A binder for this site on plastocyanin from Acidobacteriota has to deal with two kinds of chemistry at once. Aromatic and aliphatic side chains, carried largely on strands, offer a surface that can be shielded from water. The surrounding loops are rich in acids and arginines, which give up their water readily only when offered a polar partner.

Target sequence: MRTRHYRSGLLAGMLLSGAVAHAADVTARLSLAPKGKNERMPPAVAWLTPLSPDAVPVHPGKFTLLQKNKMFSPHLLVVPLGSAVSFPNADPFFHNVFSLFDGKRFDLGLYEAGSMRTVTFSREGVSYIFCNIHPDMSAVVLSLATPYFSVAADDGVFRMTAVPGGTYELHVWVEGRRDDALNHLTRQVTVPAEEATDLGRIDAGPPSQPATHLNKFGQSYEIDHKTY

Starting design, a 77-residue minibinder: MIYDFGSSDYELAKAVAYLYYVHTKEYGPISLEDFLEYLSDYGNAEELLRENGLYKSEEDVEEALRFVERVLEEYRQ

Backbone model:
Amino acid sequence: MRTRHYRSGLLAGMLLSGAVAHAADVTARLSLAPKGKNERMPPAVAWLTPLSPDAVPVHPGKFTLLQKNKMFSPHLLVVPLGSAVSFPNADPFFHNVFSLFDGKRFDLGLYEAGSMRTVTFSREGVSYIFCNIHPDMSAVVLSLATPYFSVAADDGVFRMTAVPGGTYELHVWVEGRRDDALNHLTRQVTVPAEEATDLGRIDAGPPSQPATHLNKFGQSYEIDHKTY
Amino acid sequence: MIYDFGSSDYELAKAVAYLYYVHTKEYGPISLEDFLEYLSDYGNAEELLRENGLYKSEEDVEEALRFVERVLEEYRQ
């Protein structure tokens, strides 16, 4: 009688275990050699695109990329394909938002403090987000057509949960790495049903090293010199 | 320089975003699409790279043009 206080939880637990019998976790670990021992883990995402003909639905959501203190927050945002992302301006001055590259292209113009603009990300890919009046502001939006993804933890571990058994294509994006190096990481993987899978080490290689980049004087983009 | 061979798309995107900022600051507002069309010309790209200390070789201009063309192609879809 007294243990009947928790009666429903036990039966529900059994049914739930049966419901997930065909899925397991997939892990991997990002390797960043060569890197100094004090270097922080860069923003990185791993994802599994199903290669089977059965589509796995993603559920578009609503997300926010906040502009405050001349920064986008968060710096990296992963969204389901079709999601709406709002860009509220929480600074006491104007901001601009525009994007470059593979995901969604847009330019929202200038908008004042306290106002907001919204963009729907309808194409899979990486969008780099900028402000045209604060050149050090940047962010990344990654729009994915798969729910099976993981942002790397501080220790470099990816963990994709509840991945059904099947064949997938592994993709990796790492900020500051060459696209050809990242494309070489793309590979087919087989995920067994009902068994945790460790994909092992993902070697992202060395970071990009521009020969002459804007901060060769140790200054940011907004350094205003009368000489160009 | 915007980049050298081996730059990531993120670094290229940051460099192009910086050039858009500088151009807008000097010459006034321009749409992103019109700026990218401006930057898609070899002469304009070379001049803008040189003026901003981002030119090392013709390869920098060619890589900038390839990046901009990829962005413009996607922009019009």

All structures and effects described here were computed, and nothing was measured in a laboratory. The starting design laid helix 1 across the target's F98, L100, Y128 and F130, with helix 2 beside F98 and helix 4 against F101 and R105. Every replacement was made in the binder, and each variant was compared with the baseline, the best design up to that point.

Y21L, in helix 1, was predicted to diminish binding. The tyrosine had rested against the target's I133 and P135 and made a backbone hydrogen bond with N132. With leucine, the binder could not be placed reliably. Leucine is hydrophobic but shorter and branched, so it may have been a poor substitute for a flat ring lying against proline.

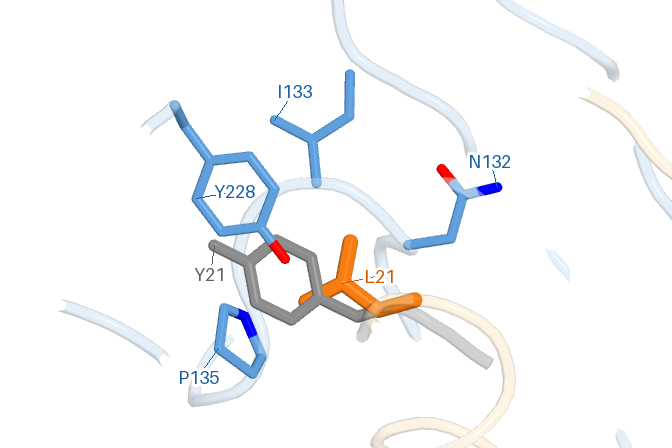
Y21L near the target's N132, I133 and P135, with the old side chain gray, the new one orange and target residues blue. Here and below, any dashes link polar atoms that lie close in one sampled model; the description keeps to bonds found in a majority of the models.

For D9N, also in helix 1, the predicted effect was neutral. The aspartate had touched the target's F101 and sat close to the like charge of D179. Asparagine kept both neighbors and formed a hydrogen bond with D179. Since removing the charge brought no clear gain, the apparent repulsion probably cost little.

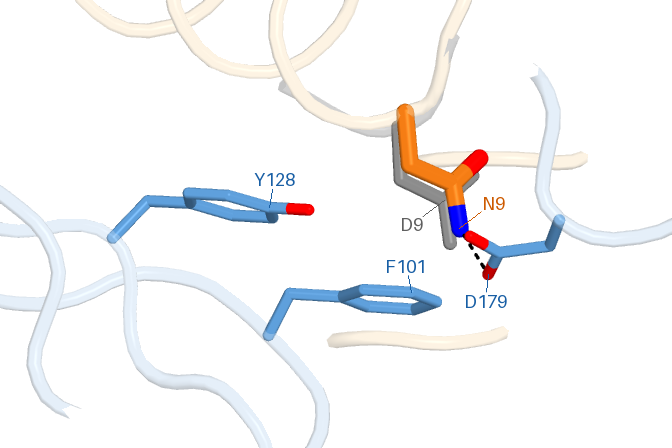
D9N with the target's F101, Y128 and D179.

L32Y, in helix 2, was predicted to diminish binding greatly. The leucine had nestled against the target's F98, L100 and D107, whereas the variant had no dependable bound arrangement. A long, rigid ring may simply not have fitted that space.

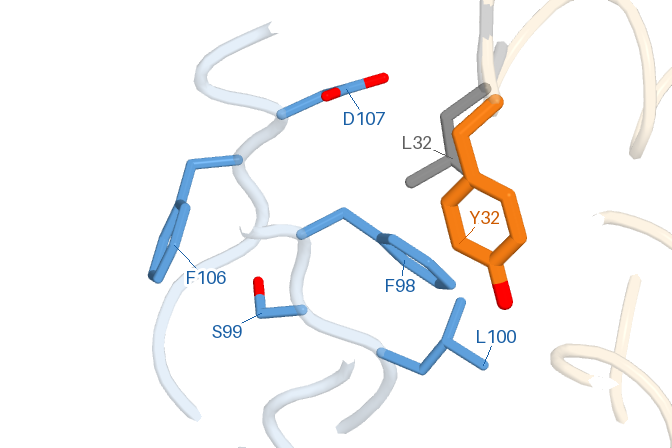
L32Y, overlaid on the earlier design's pose, with the target's F98, L100 and D107.

L32V left predicted binding about the same. Valine still touched the target's F98 but no longer reached L100 or D107, and the binder shifted. Taken with the tyrosine result, this suggested that the position tolerated a smaller hydrophobic group more easily than a larger one.

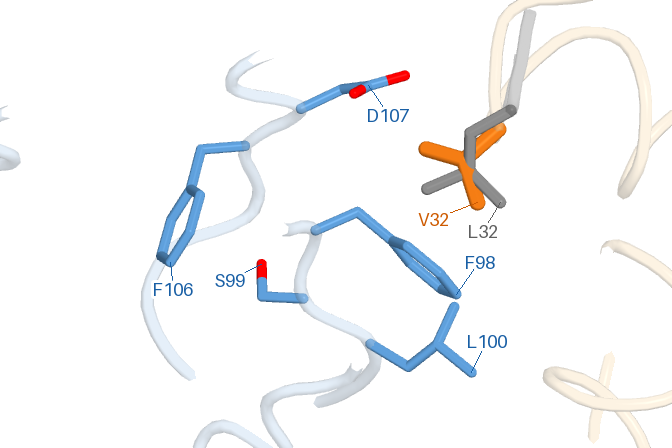
L32V with the target's F98, L100 and D107.

M1D and S8I, both in the binder's opening loop, together had a negative predicted effect. M1 had only grazed the target's T212, while S8 had lain against G176 and R177 and made a backbone hydrogen bond with S208. No trustworthy complex emerged. A branched hydrophobic side chain might sit badly among those polar loops, but the new acid at position 1 could also have been responsible.

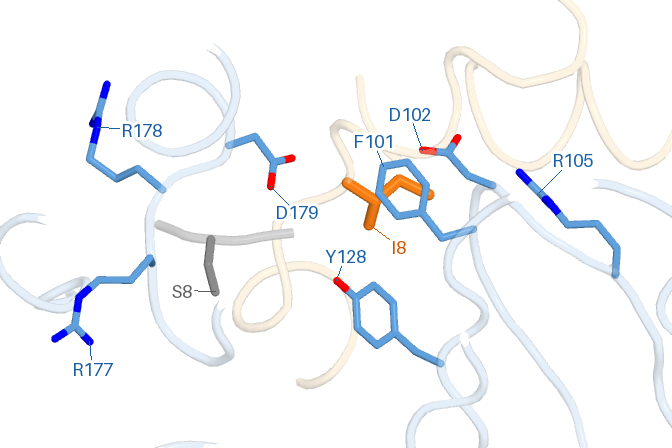
S8I, overlaid on the earlier design's pose, with target residues including R177, R178 and D179.

Pairing G6W with Y21L was predicted to diminish binding, and the binder's placement became uncertain. G6, in the opening loop, had made a backbone hydrogen bond with the target's S208, and tryptophan could restrict a backbone that glycine leaves flexible. However, removing the binder's Y21 ring from I133 and P135 had been unfavorable by itself, so the result said little about G6W.

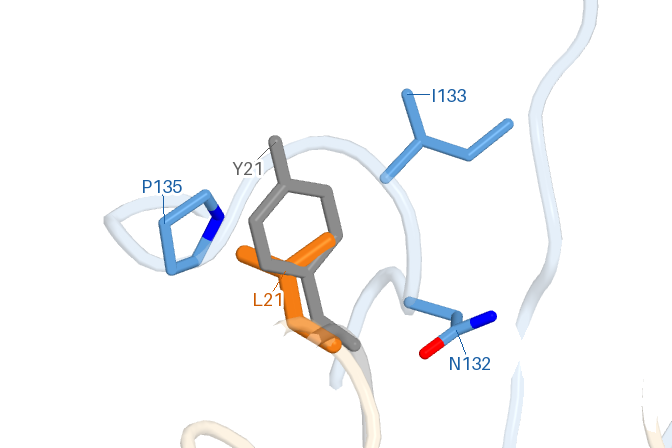
Y21L with the target's N132, I133 and P135.

With E74D, in helix 4, the predicted effect was neutral. The glutamate had touched the target's R105 and formed a salt bridge with R123, close to the like charge of D102. In a shifted pose, the shorter aspartate bridged both arginines and made a backbone hydrogen bond with R105. The richer network did not translate into an advantage, perhaps because exposed salt bridges compete with water. The starting design remained the baseline.

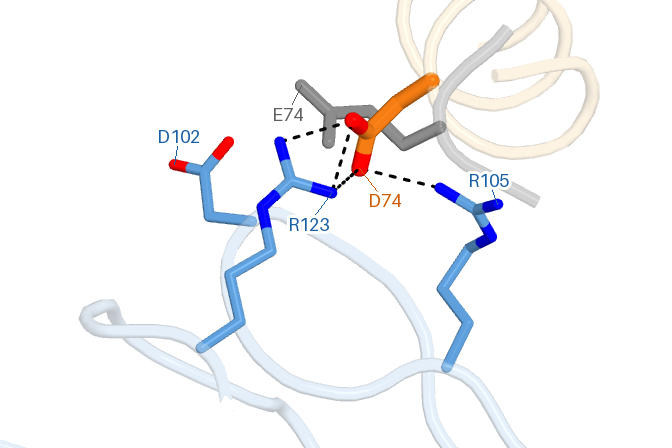
E74D with the target's D102, R105 and R123.

A13W, in helix 1, was predicted to diminish binding. Alanine's methyl group had sat against the target's Y128 and F130, and with tryptophan no reliable pose was found. An aromatic surface does not always welcome another ring: where a helix already lies close, a large side chain probably props the partners apart.

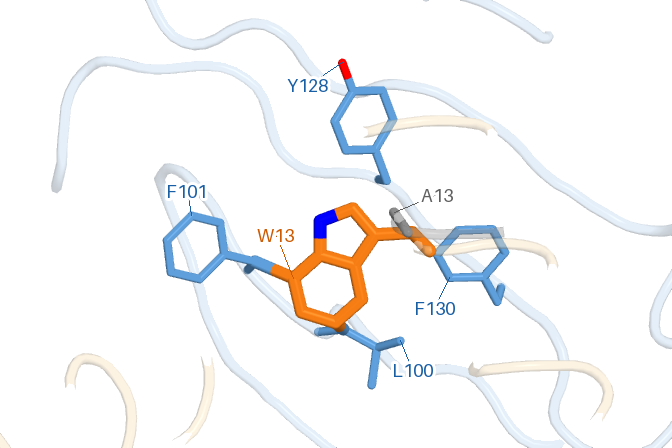
A13W with the target's L100, F101, Y128 and F130.

The combination of Y10F and K14R in helix 1 with Y75W in helix 4 was predicted to boost binding. Phenylalanine kept the tyrosine's contacts with the target's Y128, S138, V140 and E175, giving up the hydrogen bond to S138. Arginine lay on the target's F130 as lysine had, and tryptophan took over the contact with R105. Arginine's flat, charged end stacks well on aromatic rings, so both pairings may have benefited.

The binder also moved, its Y3 gaining a hydrogen bond to the target's D136 while its S8 lost the one to S208. No single replacement could be credited, and all three entered the new baseline.

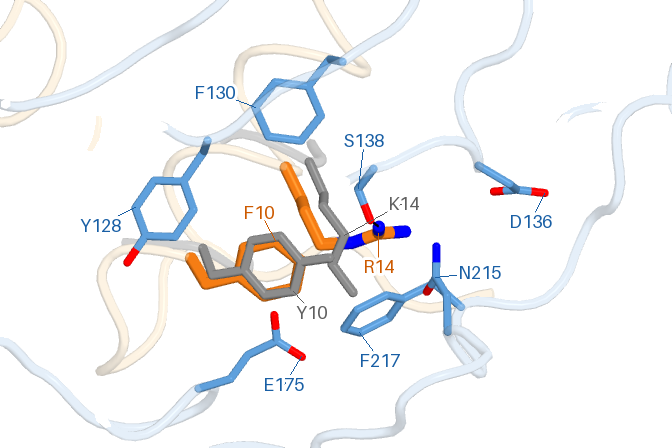
Y10F and K14R with target residues including Y128, F130, S138 and E175.

For Y20W in helix 1 together with L32R in helix 2, the predicted effect was strongly negative. Both original residues had leaned on the target's F98, with the tyrosine also touching N132 and the leucine L100. The variant yielded no credible complex. Extra bulk and a charge on this hydrophobic patch were both plausible causes, and their contributions could not be separated.

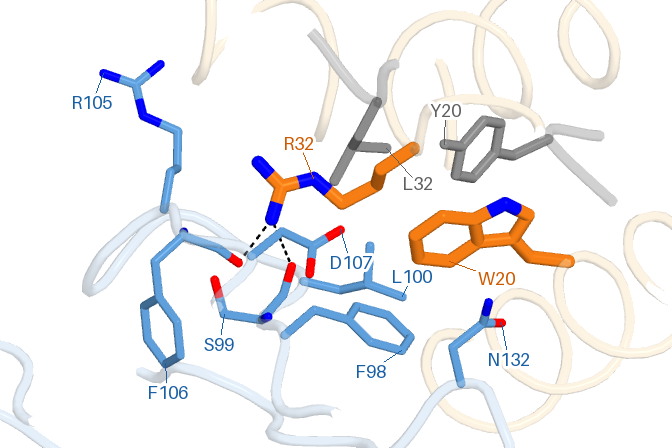
Y20W and L32R with target residues including F98, L100, D107 and N132.

A45M, in helix 3, made no appreciable difference to predicted binding. Neither alanine nor methionine made lasting contact with the target, so the added hydrophobic surface had no partner there. The pose shifted and the binder's Y3 lost its hydrogen bond to the target's D136, which suggested that this bond was dispensable. The baseline was kept.

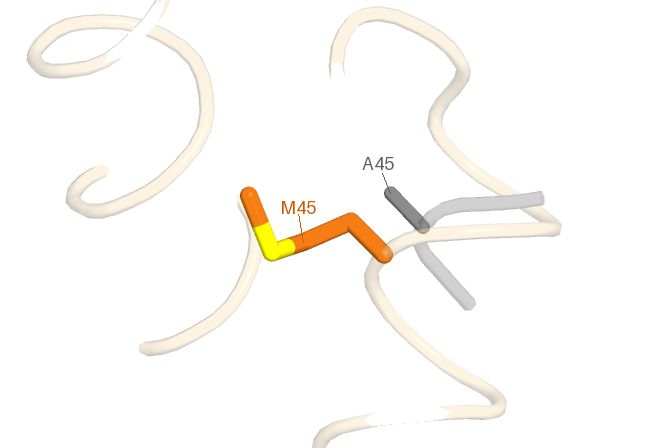
A45M, with no target residue close enough to be drawn.

A13F, R14K and Y21Q, all in helix 1, were jointly predicted to diminish binding sharply. The alanine had fitted against the target's L100, Y128 and F130, the arginine against F130, and the tyrosine against I133 and P135. No pose was dependable enough to reveal the new contacts. Lysine merely restored the starting residue, whereas the other replacements echoed earlier losses by enlarging position 13 and removing the ring at 21. They were the likelier causes, although neither was isolated.

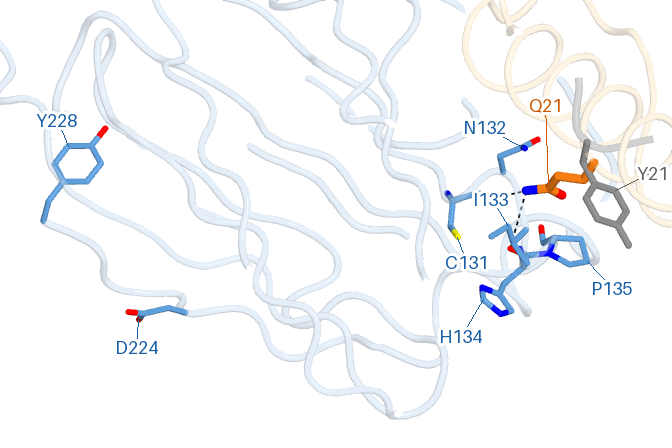
Y21Q with target residues including N132, I133 and P135.

S7G in the opening loop and D9E in helix 1 had a positive predicted effect as a pair. Glycine preserved the serine's backbone hydrogen bond with the target's R178. Glutamate still touched the target's F101 and D179, but now also reached R178 and hydrogen-bonded to the backbone of D179. As the pose adjusted, the binder's S8 met R178 and its R70 formed a salt bridge with D179.

The like charges at binder position 9 and target D179 remained close, consistent with the neutral result for D9N. Longer reach, a more flexible loop or both may have helped, and the two replacements were carried forward.

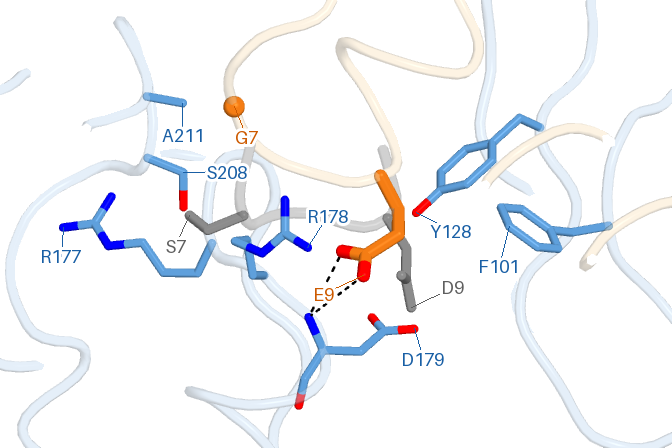
S7G and D9E with target residues including F101, R178 and D179.

L12I, in helix 1, was predicted to boost binding and joined the baseline. Leucine and isoleucine alike only brushed the target's R178, so local contacts did not explain the gain. The binder shifted, bringing its Y18 against the target's P135, and the different branching may have acted indirectly by changing how the helix sat.

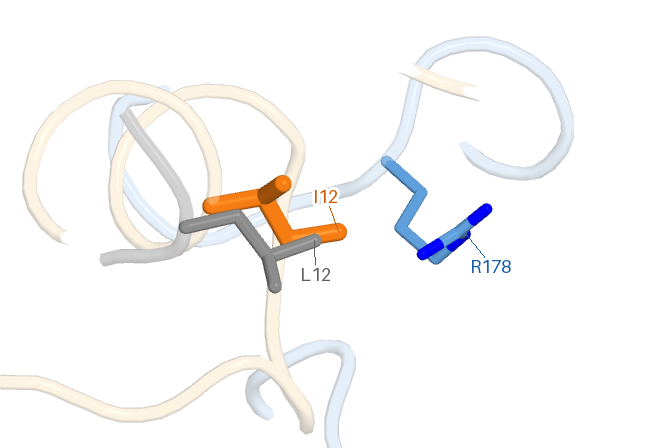
L12I with the target's R178.

R70V, in helix 4, was predicted to diminish binding substantially. The arginine had lain against the target's F101 and formed salt bridges with D102 and D179. Valine made neither bridge and scarcely reached F101. The binder's Y3 and E74 also lost backbone hydrogen bonds with the target's P135 and R105, respectively, and a new contact between binder W75 and target F106 did not compensate. Arginine seemed to suit this spot because it offered both length to cover a ring and a positive tip for the neighboring acids. The replacement was not kept.

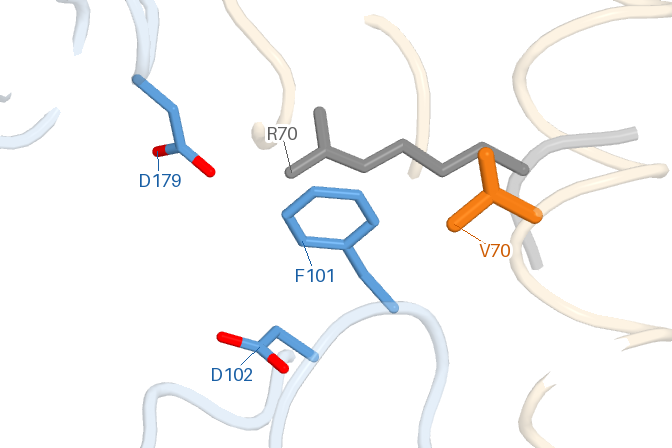
R70V with the target's F101, D102 and D179.

The best design overall carried S7G, D9E, Y10F, L12I, K14R and Y75W. Its interface was modelled with confidence, and its predicted binding was far better than that of the starting design.

Final design: MIYDFGGSEFEIARAVAYLYYVHTKEYGPISLEDFLEYLSDYGNAEELLRENGLYKSEEDVEEALRFVERVLEEWRQ

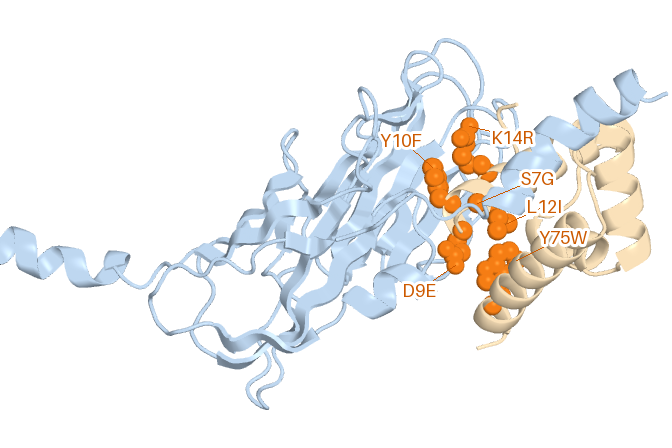
The whole final complex, with the target pale blue, the binder pale orange and side chains that differ from the start as orange spheres.

The predictions favored a close hydrophobic fit along helix 1. That meant a small residue at binder position 13 against the target's Y128 and F130, an aromatic ring at 21 against I133 and P135, and a modest aliphatic side chain at 32 beside F98, where the binder's Y20 also rested. Isoleucine was preferred to leucine at 12, for reasons that remained unclear. The binder's F10, R14 and W75 were supported only as a group, as were G7 and E9.

Among the charged contacts, the predictions most clearly favored arginine at binder position 70, spanning the target's F101, D102 and D179. Either acid served at 74, facing the target's R105 and R123. They argued against bulky rings at 13 or 32, against giving up Y21 or R70, and against assuming that an extra hydrogen bond or one less like charge must improve a design.